The target was an ACT domain-containing protein from Micrococcales.

Target sequence: MNVGERWVVLVRGADRPGTLTALTSVFSTRGVSFESLATGAVDGDVGTIAVTFRTSTRRQQLLVRTVERLSVVRSVEVYSADDPAVRAAGVVRLPDGVAFMPPSDTTVLWSGDASAGRPVLVEGSLADVTAVVGRAREQGATMTAVMVLGV

Starting minibinder: SIEEFKEVLRLILKKNFGASDEFIEKIVDEIVKQIKKNYKKEVAVEFTVIDEKEGKEYNILLIFLKDAVIIVIQAGDKVIALTFPKSFVKDN

Predicted starting complex, target first:
């Protein structure tokens, strides 16, 4: 259903009631399911919302134009998921007794203790976090997720 | 605000997961309950809600950080991750 390239969109909008709902409604109306949504830093009256999703280039462009027209939106920036400037977090829930071991060819920071039954939080580039989460899924992770924090 | 947070959750559950309005309120109410219970803590909370009519299992992971809450919603092979500042979900 969410086939296509992965896109990262940073939306700067008014930090007030309705902004997040309006943004979420655009995705729903266009039939684009996002993989993650993160609200972040507020600079005065402006907040940043990071969204990751998969769709065709054409549908991404149409969706972005619609978001740009929302009265609460000040700007929209689009990034390729491969852009090394894109910073991400991952959540990994491993079965009890399975050690978290990130692939040696990734560069990530992580915290938590899978052997203590706690979820592991991972931070790094979107590409590295995606690889780490993918490896954990192969090792039987019961829950995995990736979200973009920003650039 | 907590009210906008709930509205966003309803939209996601309805449009992205296909949940019925009645079942959506069950999940939203439980998430809000866990936020109120754990707001001042740094913990992880995991629970499952089953839609018996649709035979669909929703796995919810809430991670309470110092200033943010991570919410992971999983049903079948679909996963959506949300992050909000605690201030966004605080109120009343």

All structures, and all judgments of whether a change helped or hurt binding, were computed rather than measured.

The first variant of the binder was E4A+V8L+N16Y, and its predicted effect was strongly negative. In helix 1, E4 had hydrogen-bonded to the target's G18, L20 and T21, whereas alanine only touched P17. Leucine at position 8 met target T24 instead of L20, and the tyrosine reached across target S28, S33 and F34. Contacts elsewhere disappeared too, so the larger side chains may have shifted the binder.

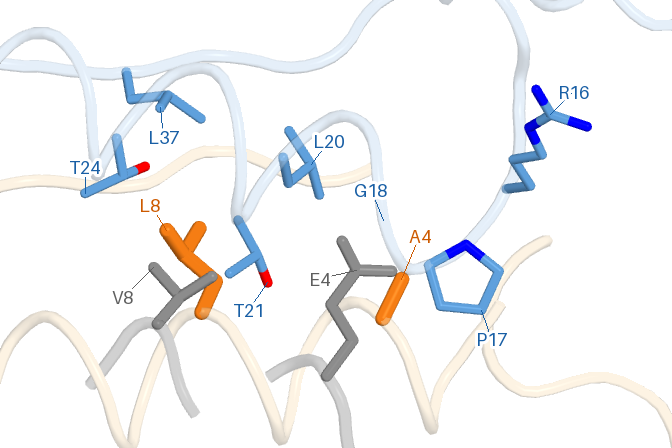
E4A and V8L near target P17, G18, L20, T21 and T24, with old side chains gray, new ones orange and target residues blue. Throughout, dashed lines are the polar contacts of just the one model drawn; the text counts only contacts that most of the models share.

N59F+L61I, in strand 2, had a negative predicted effect against the starting design. Position 59 still only grazed target M143, and isoleucine kept leucine's contacts with target P119 and M143. These local contacts did not explain the decline.

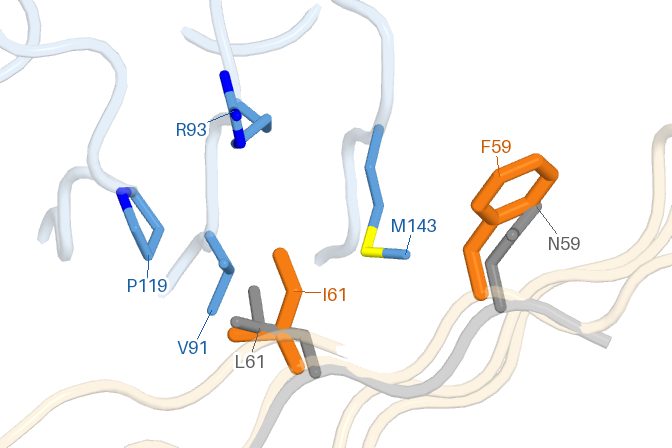
L61I and N59F beside target P119 and M143.

For K15N, the predicted effect was positive. Lysine had rested against target S28. The shorter asparagine kept that contact and added a hydrogen bond to the backbone of target V32, while the binder's neighboring N16 gained one to the backbone of F34. The two amides probably anchored this part of helix 1, and the variant became the current lead.

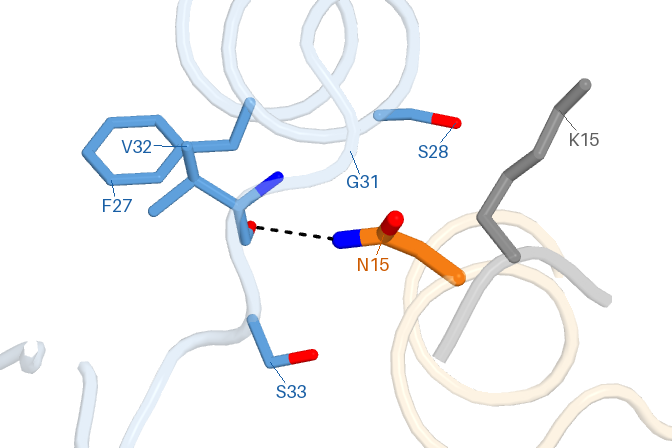
K15N with target S28, V32 and S33.

I12V+A81P+L82A came out neutral in the prediction, leaving the current lead unchanged. Valine still touched target F34. In strand 4, proline, which has no backbone NH, lost the hydrogen bond to target E35 but gained contact with S36 and A145, while the binder's A82 settled against target L37. Gains and losses may have cancelled.

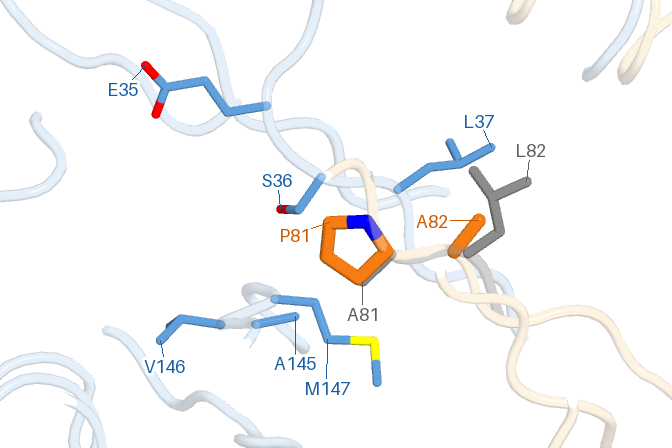
A81P and L82A near target E35, S36, L37, A145 and M147.

Next came I80V+P85R, with a positive predicted effect. Valine preserved the contact with target F34. Where proline had hardly reached target T39, arginine hydrogen-bonded to it through the binder backbone, formed a salt bridge with target D15, bonded to the backbone of G40 and lay against V42. This extra grip at the end of strand 4 was a plausible cause, though neither mutation was tested alone. Both entered the current lead.

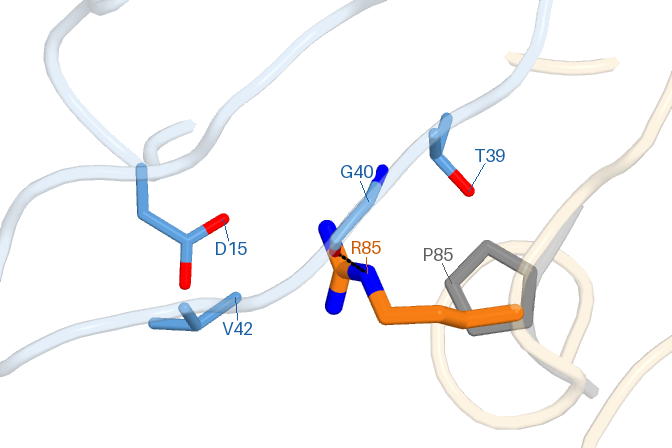
P85R with target D15, T39, G40 and V42.

The predicted effect of E7V+R85E was neutral, and it was not kept. Position 7 remained at the fringe of target T21. Glutamate gave up arginine's contacts with target D15, G40 and V42 but retained the backbone bond to T39. That suggested the salt bridge was dispensable, and that simply replacing proline may have mattered more.

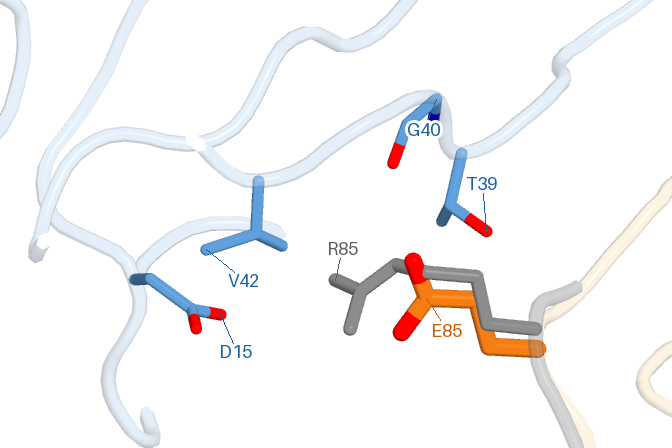
R85E with target D15, T39, G40 and V42.

N15W+L61F+V72W produced a strongly negative predicted effect. Tryptophan at 15 lost the hydrogen bond to target V32. The binder's F61 still met target P119 and M143, and its W72 traded target V91 for T144. Three aromatic side chains may have been too bulky, but their individual costs could not be separated.

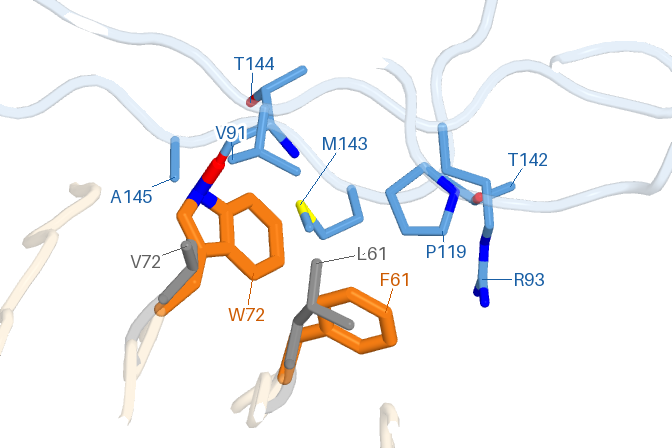
V72W and L61F near target V91, P119, M143, T144 and A145.

With E4S, the predicted effect was neutral and the current lead stood. Serine touched only target P17, abandoning glutamate's hydrogen bonds to G18, L20 and T21. That network apparently contributed little, which made V8L or N16Y the likelier source of the first variant's trouble.

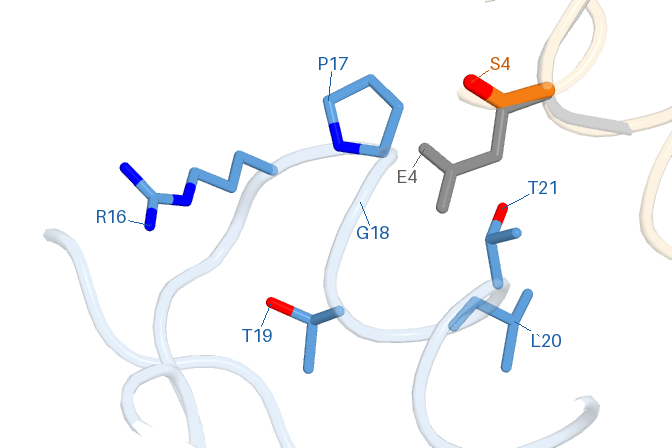
E4S beside target P17, G18, L20 and T21.

V8R+F88R was strongly negative in its predicted effect. V8 had nestled against target L20, T21 and T24, and the binder's F88 had also covered L20. The variant could not be placed reliably on the target, so its contacts were unknown. Two long, charged side chains were presumably a poor match for the nonpolar patch around L20.

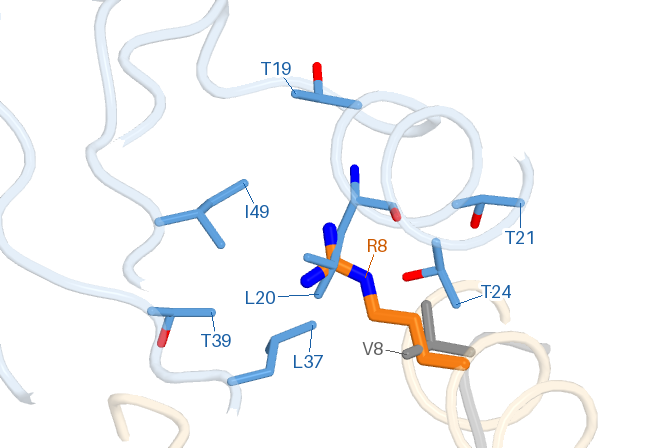
V8R laid onto the earlier design's pose, near target L20, T21 and T24.

For I12V+L61V+L82S, the prediction showed a large negative effect. V12 still met target F34, V61 still met target P119 and M143, and S82 touched target L37, although the binder's I63 lost target L121. The contacts explained little. Since I12V had been tolerated in another combination, suspicion fell on the shorter side chain at 61 or the polar one at 82.

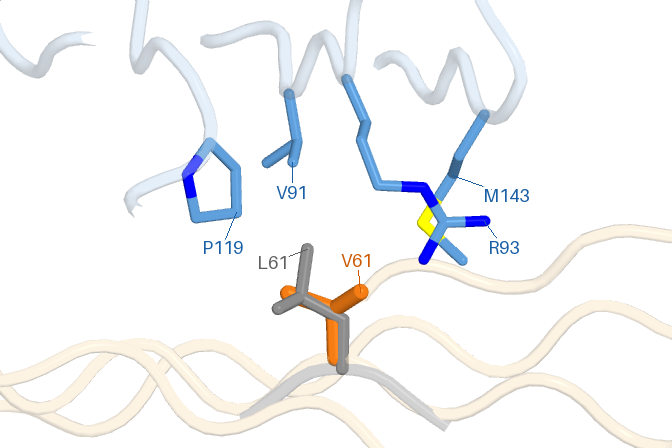
L61V among target V91, R93, P119 and M143.

T83I had a neutral predicted effect and was set aside. Isoleucine kept threonine's backbone pairing with target L37 and T39 and its contact with A38, adding a nonpolar contact with M147 and another backbone bond to T39. The binder's F84 lost target L37, perhaps offsetting the gain.

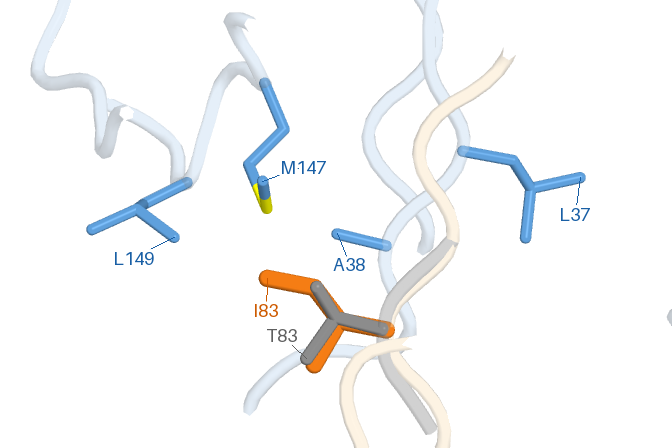
T83I near target L37, A38 and M147.

K40D was likewise neutral in the prediction and was not adopted. This binder loop position made no lasting contact with the target, whichever charge it carried.

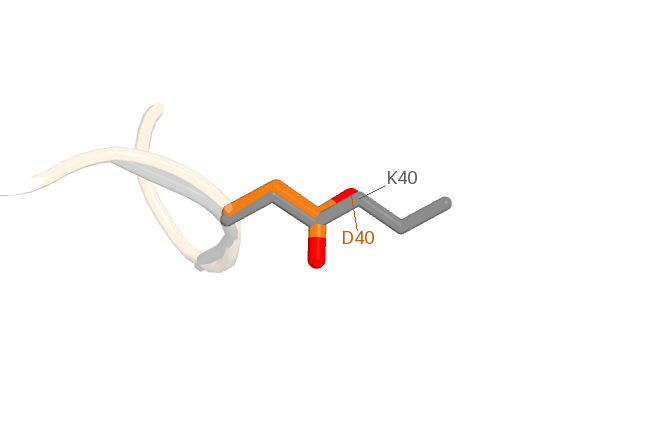
K40D, with no target residue close enough to be drawn.

The predicted effect of A44S, in strand 1, was also neutral, so the current lead stayed. Serine sat against target P119 just as alanine had, suggesting that either small side chain fitted.

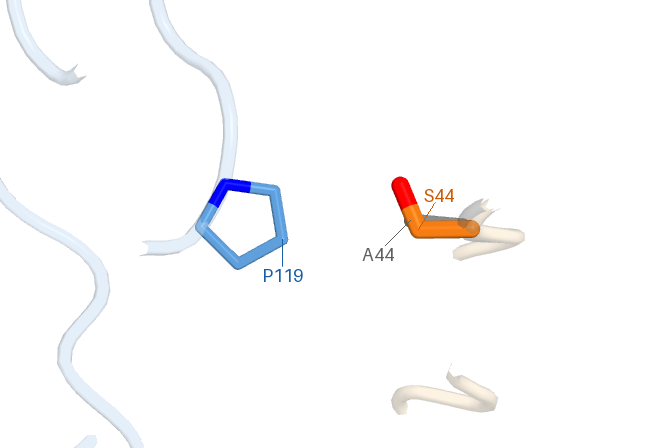
A44S beside target P119.

A44S+A81G+T83I gave a positive predicted effect and became the current lead. S44 still touched target P119. Glycine maintained the backbone pairing with target E35 and L37 but gave up alanine's contact with M147, which the binder's I83 now reached. The binder's N59 also closed onto target M143. Because A44S and T83I had each been neutral alone, the gain seemed to need glycine or the combination. Removing the methyl group may have let isoleucine fit better against M147.

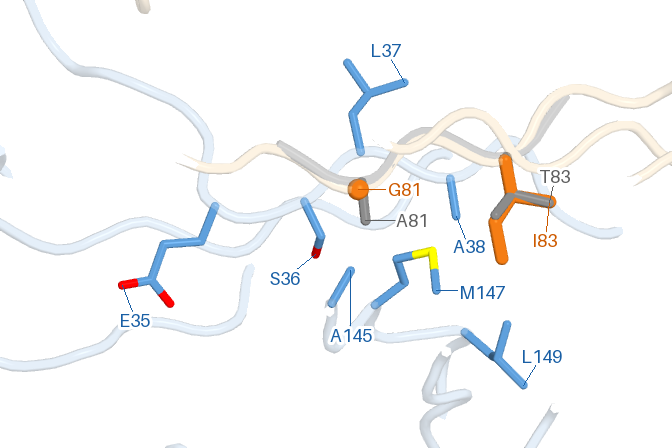
T83I and A81G along target E35, L37, A38 and M147.

With N15L+L82F, the predicted effect was negative. Leucine touched more of the target, including F27 and G31 through F34, but could not hydrogen-bond to V32. Phenylalanine pressed against target L37, while the adjacent binder G81 lost its backbone bond to target E35. Added nonpolar contact apparently did not repay the lost hydrogen bonds.

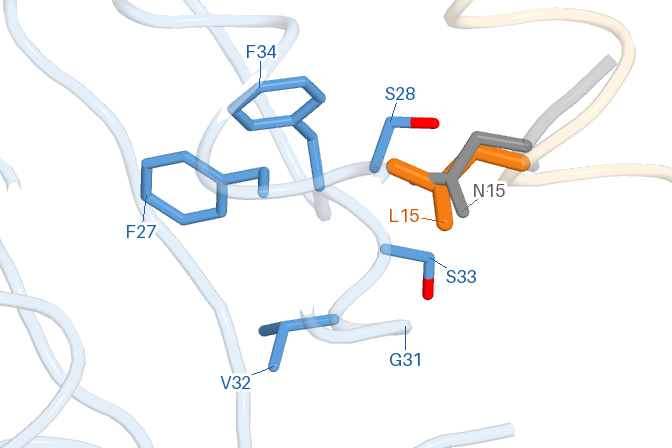
N15L among target F27, S28, V32, S33 and F34.

N59E proved neutral in the prediction and was not carried forward. Glutamate lay against target M143 as asparagine had, so this position seemed to tolerate a charge.

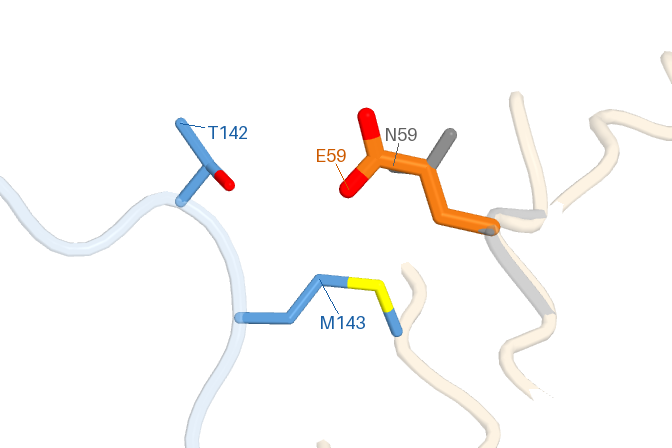
N59E beside target T142 and M143.

For E7K+L62M+F88D, the predicted effect was neutral, and the current lead remained. Position 7 only brushed target T21, and position 62 had no stable partner on the target. Aspartate at 88 left target L20 and hydrogen-bonded to T39, despite the like charge of nearby D15. Phenylalanine thus looked replaceable, pointing toward V8R as the likelier problem in the double arginine variant.

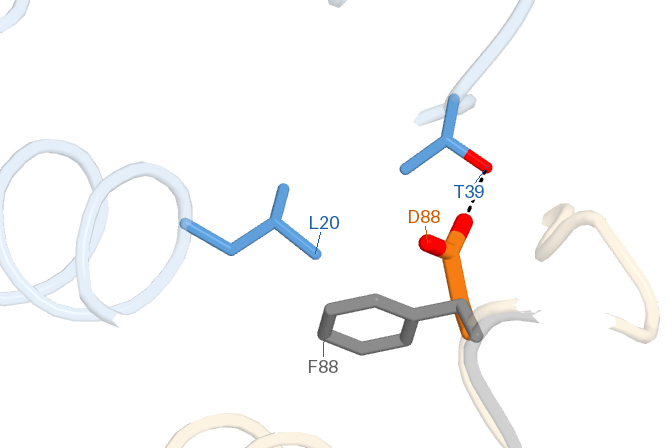
F88D near target L20 and T39.

E46L+K78E had a neutral predicted effect and was not retained. Leucine replaced the salt bridge to target R93 with packing against R93 and M143, possibly an even exchange. Position 78 had no consistent target contact before or after.

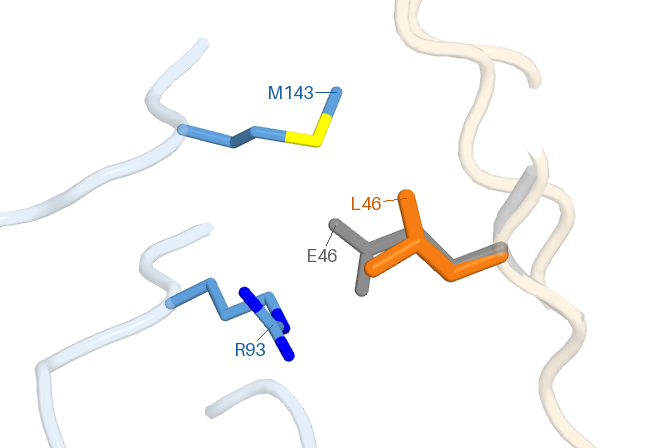
E46L with target R93 and M143.

The best design overall carried K15N+A44S+I80V+A81G+T83I+P85R. Their combined predicted effect relative to the start was strongly positive, and the interface was modelled with confidence.

Final minibinder: SIEEFKEVLRLILKNNFGASDEFIEKIVDEIVKQIKKNYKKEVSVEFTVIDEKEGKEYNILLIFLKDAVIIVIQAGDKVVGLIFRKSFVKDN

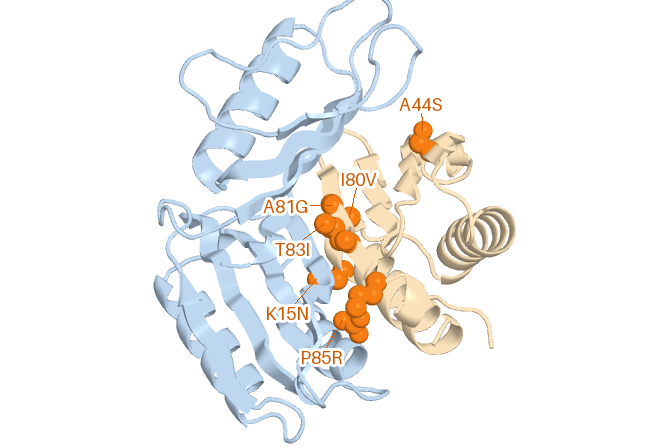
The final complex, with the target pale blue, the binder pale orange and side chains that differ from the start as orange spheres.

The predictions favored a binder whose strand 4 paired with the backbone of target E35, L37 and T39. The preferred combination had valine at 80, glycine at 81, isoleucine at 83 reaching target M147, and a residue at 85 whose backbone could bond to T39, with either charge accepted. In helix 1, they favored modest nonpolar side chains at 8 and 12, facing target L20 and F34, and asparagines at 15 and 16 bonding to the target backbone. On the sheet, binder L61, I63, I70 and V72 covered the nonpolar surface around target V91, P119 and M143.

The side-chain hydrogen bonds of binder E4 and the salt bridges from 46 and 85 appeared optional. The changes to avoid, all inferred from combined mutations, were bulk or charge at 8, large hydrophobic residues at 15, 16 or 72, replacement of L61, and serine or phenylalanine at 82.